Student: The target is arsenate reductase, ArsC: MEAPDHQMKSDSASSSAGKKKVLFLCTHNSARSQMAEGLLRAMYGDRYEAYSAGVDPTAVDPRAVRAMSEIGIDISGQRSKSTQEFLDTVFDQAVTVCDRARQACPICSTEIELPARTPRAREVIHRSFLDPAATRGSKEEEMQAFRKVRDEMKDWISQTFGDDGRTLFSP
The starting nanobody is: QLQLVESGGGLVQAGGSMRLSCAASGTFRGYVMGWHRQAPGKQRELVAKIEKTKGDYDDSVKGRFTISRDNTKNTVYLQMNSLKVEDTAVYYCAAAIKGPDERVQWGQGTQVTVSS
All structures and outcomes here are predictions, untested by experiment.

Numbering each chain sequentially, how does changing the binder's aspartate 101 to glycine alter recognition?

Tutor: Predicted recognition worsens greatly. Asp101, in CDR3, forms a salt bridge with target Arg127, hydrogen-bonds to target Trp156, and rests against both and Ile125. Glycine has no side chain to do this, and no reliable binding pose emerges.

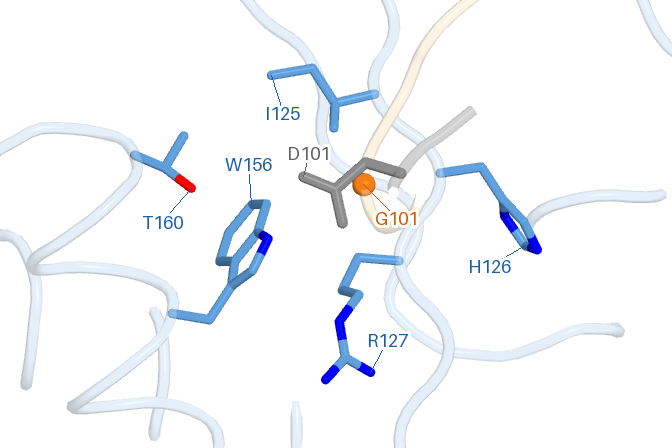
Aspartate 101 to glycine, overlaid on the earlier pose near target Arg127 and Trp156, with the old side chain gray, the new residue orange and the target blue. Only one of the repeated predictions is pictured each time, with dashes for its possible hydrogen bonds; the text goes by what most predictions agree on, which may be fewer bonds.

Student: Does arginine 103 to glutamine, with valine 104 to lysine, make a stronger binder?

Tutor: No, it is predicted to be far weaker, with no dependable pose. In CDR3, Arg103 pairs with target Glu123 and touches Ile125, while Val104 meets target Ile107 and bonds backbone to backbone with Val124. Losing the salt bridge or putting a charge beside a nonpolar residue could each be responsible.

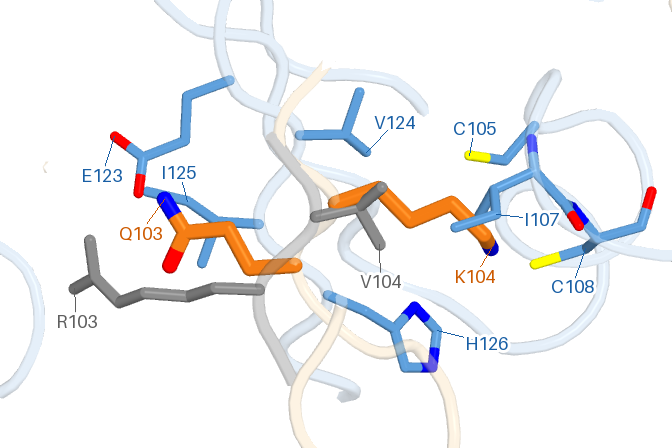
Arginine 103 to glutamine and valine 104 to lysine, overlaid on the earlier pose near target Ile107 and Glu123.

Student: How does alanine 94 to valine, with arginine 103 to serine, compare with the running best?

Tutor: Its predicted affinity falls far short, and its placement is uncertain. Serine cannot keep the salt bridge to target Glu123, and valine may crowd target Ile107, which CDR3's Ala94 already touches. This step cannot separate the two effects.

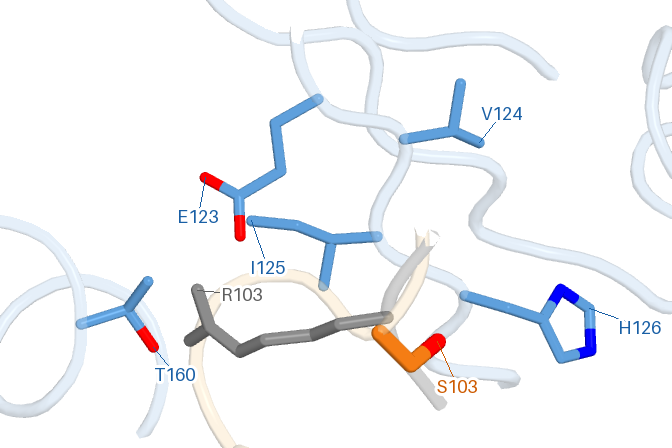
Arginine 103 to serine, overlaid on the earlier pose near target Glu123 and Ile125.

Student: Would glutamate 102 to valine give a stronger or weaker candidate?

Tutor: Stronger, the predictions suggest, and it becomes the running best. This CDR3 position gives up a salt bridge to target Arg102 but keeps its backbone bond and packing with His126. The pose shifts, and valine lies against target Arg102, Gln103 and Pro106. Compact nonpolar packing apparently suits this spot better than a charge pair.

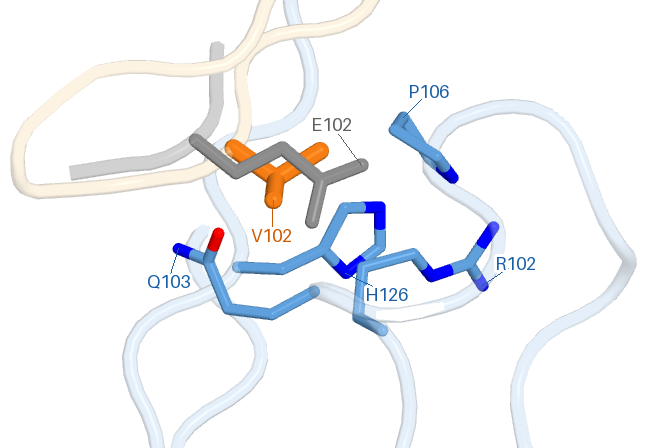
Glutamate 102 to valine, with target Arg102, Gln103, Pro106 and His126.

Student: What is the effect of valine 32 to isoleucine?

Tutor: Positive, as modelled, so the edit is kept. Val32 in CDR1 touches target Ile107, and isoleucine reaches Pro106 too. Its extra carbon probably covers this nonpolar loop more fully.

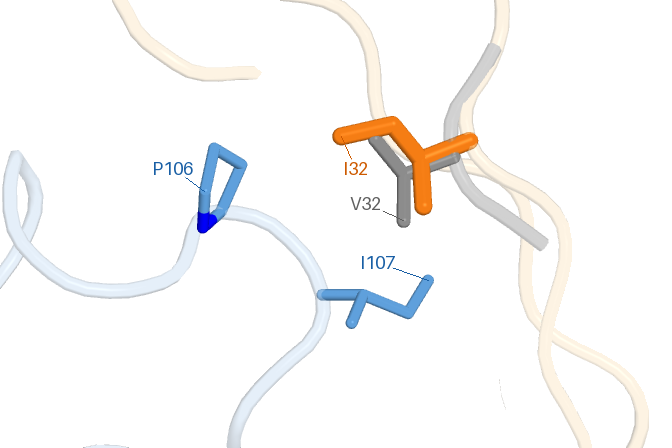
Valine 32 to isoleucine, with target Pro106 and Ile107.

Student: How do methionine 33 to leucine and valine 102 to isoleucine alter recognition?

Tutor: Predicted recognition improves, and both carry forward. Position 33 in CDR1 only grazes target Ile107 either way. Ile102 keeps valine's contacts and reaches target Gln103, which valine no longer touches after the previous step. That may explain the gain, but neither edit is tried alone.

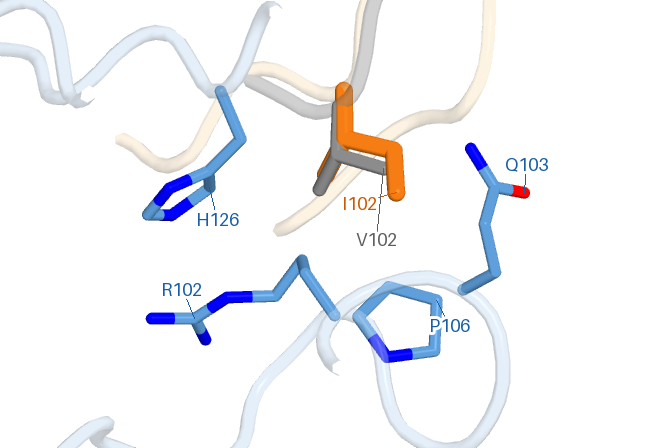
Valine 102 to isoleucine, with target Arg102, Gln103, Pro106 and His126.

Student: Is the binder stronger with alanine 96 to leucine and glutamine 105 to histidine?

Tutor: No, it is computed to be much weaker. In CDR3, His105 still touches target Glu123 but lacks glutamine's hydrogen bond to it. Leu96 keeps target Ile107 and loses Pro106. Binder Ile32 and Lys98 also lose that proline, and binder Lys49 loses target Ile107, although framework Gln43 gains target Ala116. Leucine may be too bulky here, but either edit could contribute.

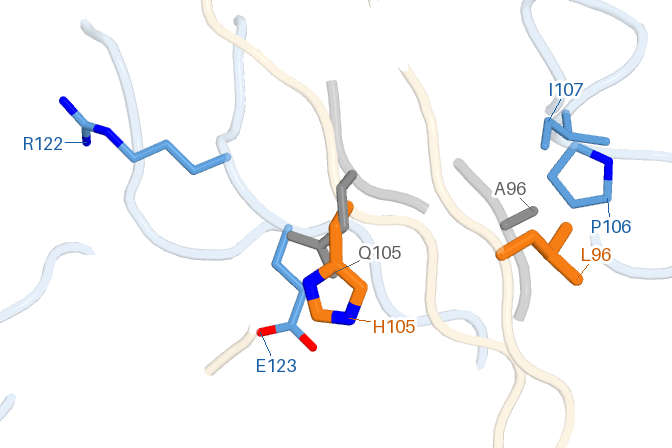
Alanine 96 to leucine and glutamine 105 to histidine, with target Pro106, Ile107 and Glu123.

Student: How does affinity compare after aspartate 101 to histidine and isoleucine 102 to tryptophan?

Tutor: It is expected to fall well below the running best. His101 hydrogen-bonds to target Arg127, but the salt bridge and the contacts with Ile125 and Trp156 disappear. Trp102 adds hydrogen bonds to the target backbone from Arg102 to Ala104. The pose shifts, and binder Ile32, Ala96 and Lys98 leave target Pro106. New contacts, including those with target Cys108, apparently fail to compensate.

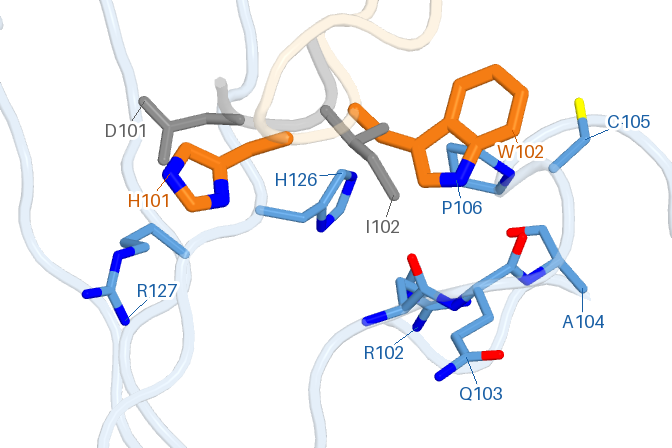
Aspartate 101 to histidine and isoleucine 102 to tryptophan, with target Arg102, Ala104, His126 and Arg127.

Student: Would glutamine 105 to tyrosine be stronger or weaker?

Tutor: Weaker, by prediction. Tyrosine touches and hydrogen-bonds to target Glu123 just as glutamine does, so the contacts do not explain the drop.

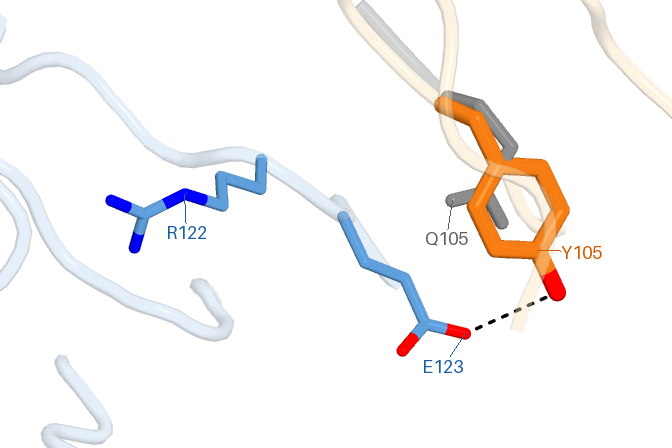
Glutamine 105 to tyrosine, with target Arg122 and Glu123.

Student: Briefly, what is the effect of lysine 98 to leucine with aspartate 101 to leucine?

Tutor: Strongly negative in the predictions, leaving no trustworthy pose. Lys98 in CDR3 normally leans on target Pro106. Leu101 can supply neither the charge for target Arg127 nor the hydrogen bond to Trp156, a plausible cause, though the other edit may share it.

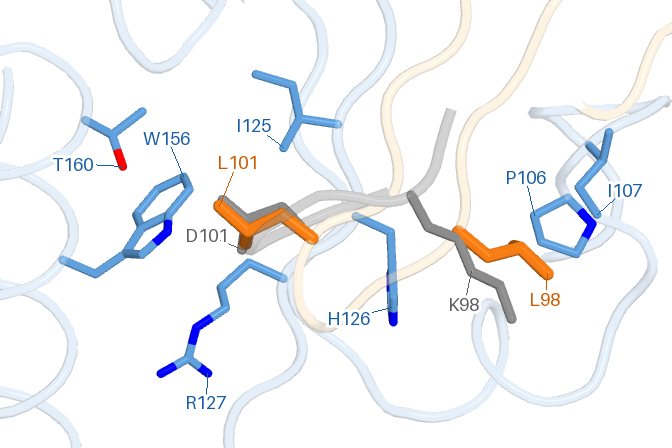
Lysine 98 and aspartate 101 to leucine, with target Pro106, Arg127 and Trp156.

Student: How does aspartate 101 to phenylalanine alter recognition?

Tutor: Modelled recognition worsens sharply, again without a convincing pose. An aromatic ring might seem suited to target Ile125 and Trp156, but the large phenylalanine and tiny glycine both fare badly, suggesting that aspartate's carboxylate is what matters.

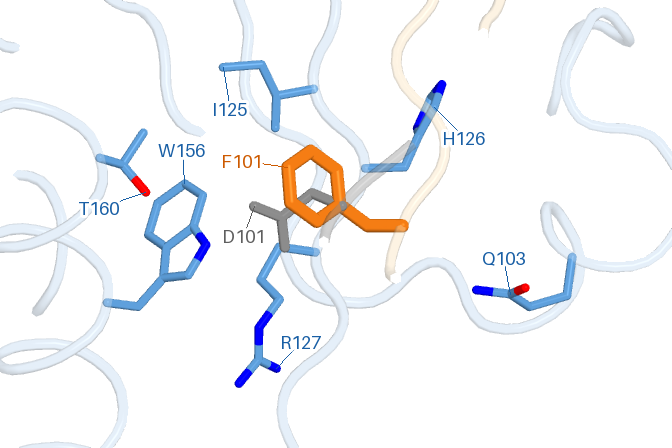
Aspartate 101 to phenylalanine, overlaid on the earlier pose near target Ile125, Arg127 and Trp156.

Student: Does isoleucine 102 to phenylalanine bind more strongly than the running best?

Tutor: No, predicted binding is far weaker. Phenylalanine retains target Gln103, Pro106 and His126 but loses Arg102, and framework Gln108 loses its backbone hydrogen bond to target Arg120. Being nonpolar seems insufficient: a branched side chain probably fits better than a broad ring.

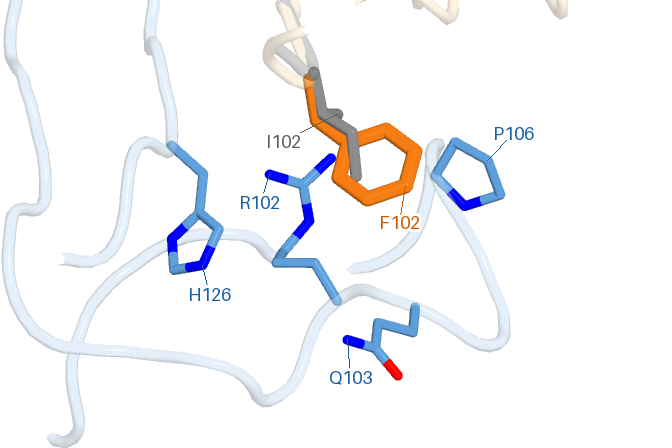
Isoleucine 102 to phenylalanine, with target Arg102, Gln103, Pro106 and His126.

Student: How does glycine 34 to alanine compare in affinity?

Tutor: It is predicted to fall short of the running best. Gly34 in CDR1 only brushes target Ile107, whereas alanine packs against it. That added contact does not explain the loss, though the target loop may need the room glycine leaves.

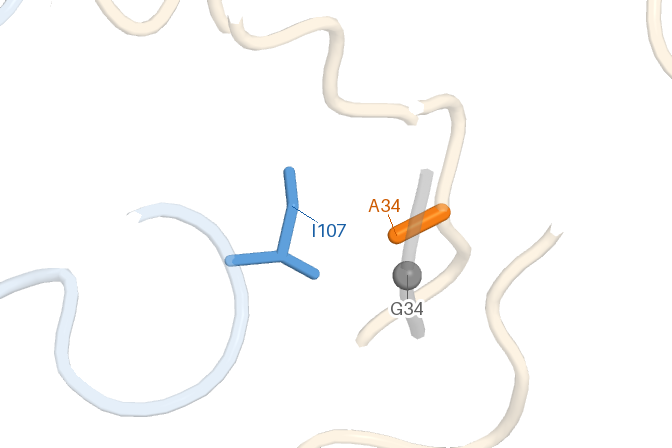
Glycine 34 to alanine, with target Ile107.

Student: Would valine 104 to glutamate make a stronger or weaker candidate?

Tutor: Weaker, as modelled. Glutamate keeps the backbone bond to target Val124, adds packing around Cys105 and Pro106, and hydrogen-bonds to His126. However, the pose moves: binder Ile32 and Ala96 lose target Pro106, and framework His36 loses its hydrogen bond to target Ile107's backbone. Those losses may outweigh the local gains.

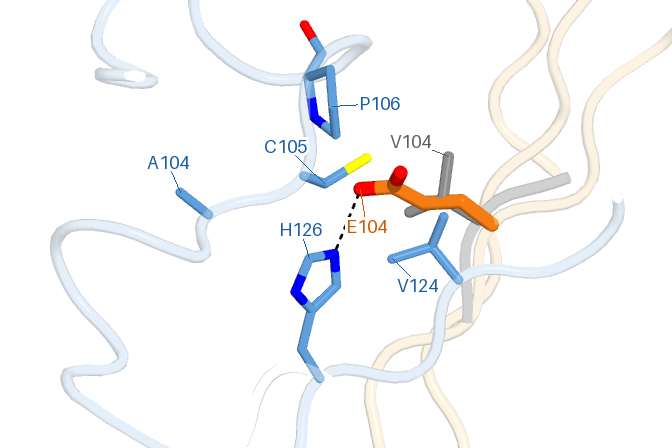
Valine 104 to glutamate, with target Cys105, Pro106, Val124 and His126.

Student: In short, what is the effect of arginine 103 to threonine?

Tutor: Very negative for predicted binding, with no reliable pose. Short, neutral threonine cannot reproduce the salt bridge to target Glu123 and may not reach Ile125. This step isolates position 103, suggesting that losing arginine also hurts the earlier paired edits.

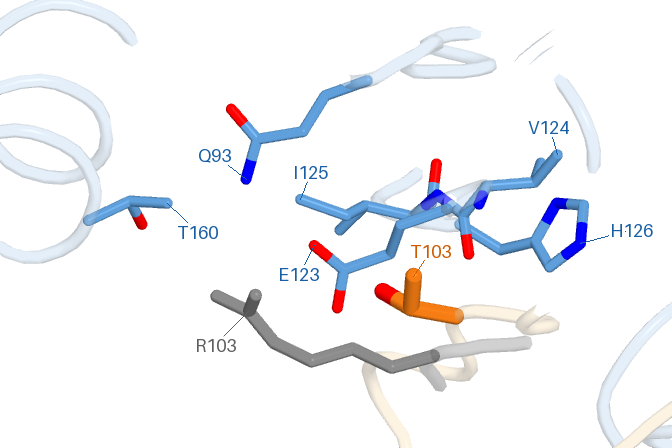
Arginine 103 to threonine, overlaid on the earlier pose near target Glu123 and Ile125.

Student: How do aspartate 56 to tyrosine and glutamine 105 to tyrosine alter recognition?

Tutor: Predicted recognition worsens. Position 56 in CDR2 has no consistent target contact either way, and Tyr105 keeps the bond to target Glu123. In a shifted pose, framework Leu46 trades target Ile107 for Pro106, and binder Val104 gains Ile107. Binder Ile32 loses target Pro106, and binder His36 loses its bond to target Ile107. Tyr105 is unfavorable alone, so Tyr56's role is unclear.

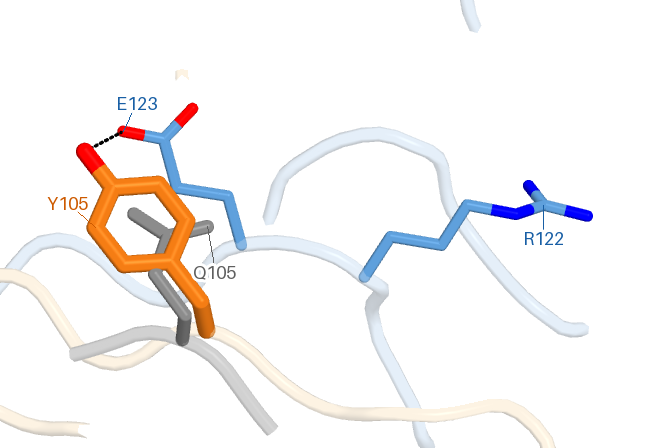
Glutamine 105 to tyrosine, with target Arg122 and Glu123.

Student: Which design ranks highest overall?

Tutor: The one carrying Ile32, Leu33 and Ile102, predicted to bind far better than the start, with a confidently modelled interface: QLQLVESGGGLVQAGGSMRLSCAASGTFRGYILGWHRQAPGKQRELVAKIEKTKGDYDDSVKGRFTISRDNTKNTVYLQMNSLKVEDTAVYYCAAAIKGPDIRVQWGQGTQVTVSS

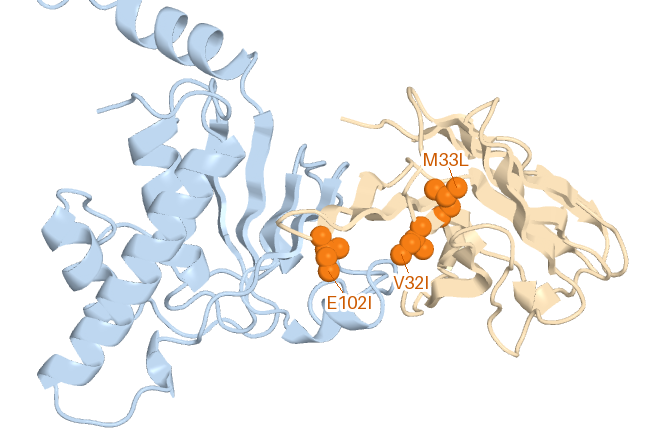
The final complex, with the target pale blue, the binder pale orange and side chains that differ from the start as orange spheres.

Student: What does this target want from a binder?

Tutor: The predictions favor a binder running along the target's strand, with positions 102, 104 and 106 bonding backbone to backbone with target His126, Val124 and Arg122. Along that stretch, they favor aspartate at 101 for target Arg127 and Trp156, arginine at 103 and glutamine at 105 for target Glu123, and branched nonpolar residues between them: isoleucine at 102 and valine at 104.

At the target's Pro106 and Ile107 loop, they favor nonpolar cover from binder Ile32, with binder His36 holding the loop's backbone. Binder Gly34 is best left small, as perhaps are Ala94 and Ala96, though those change only alongside other edits.

They argue against removing the charges at binder positions 101 and 103, putting aromatic rings at 102 or 105, or placing glutamate at 104. Extra local contacts seem a poor trade when the binder's existing hold on the target loop slips.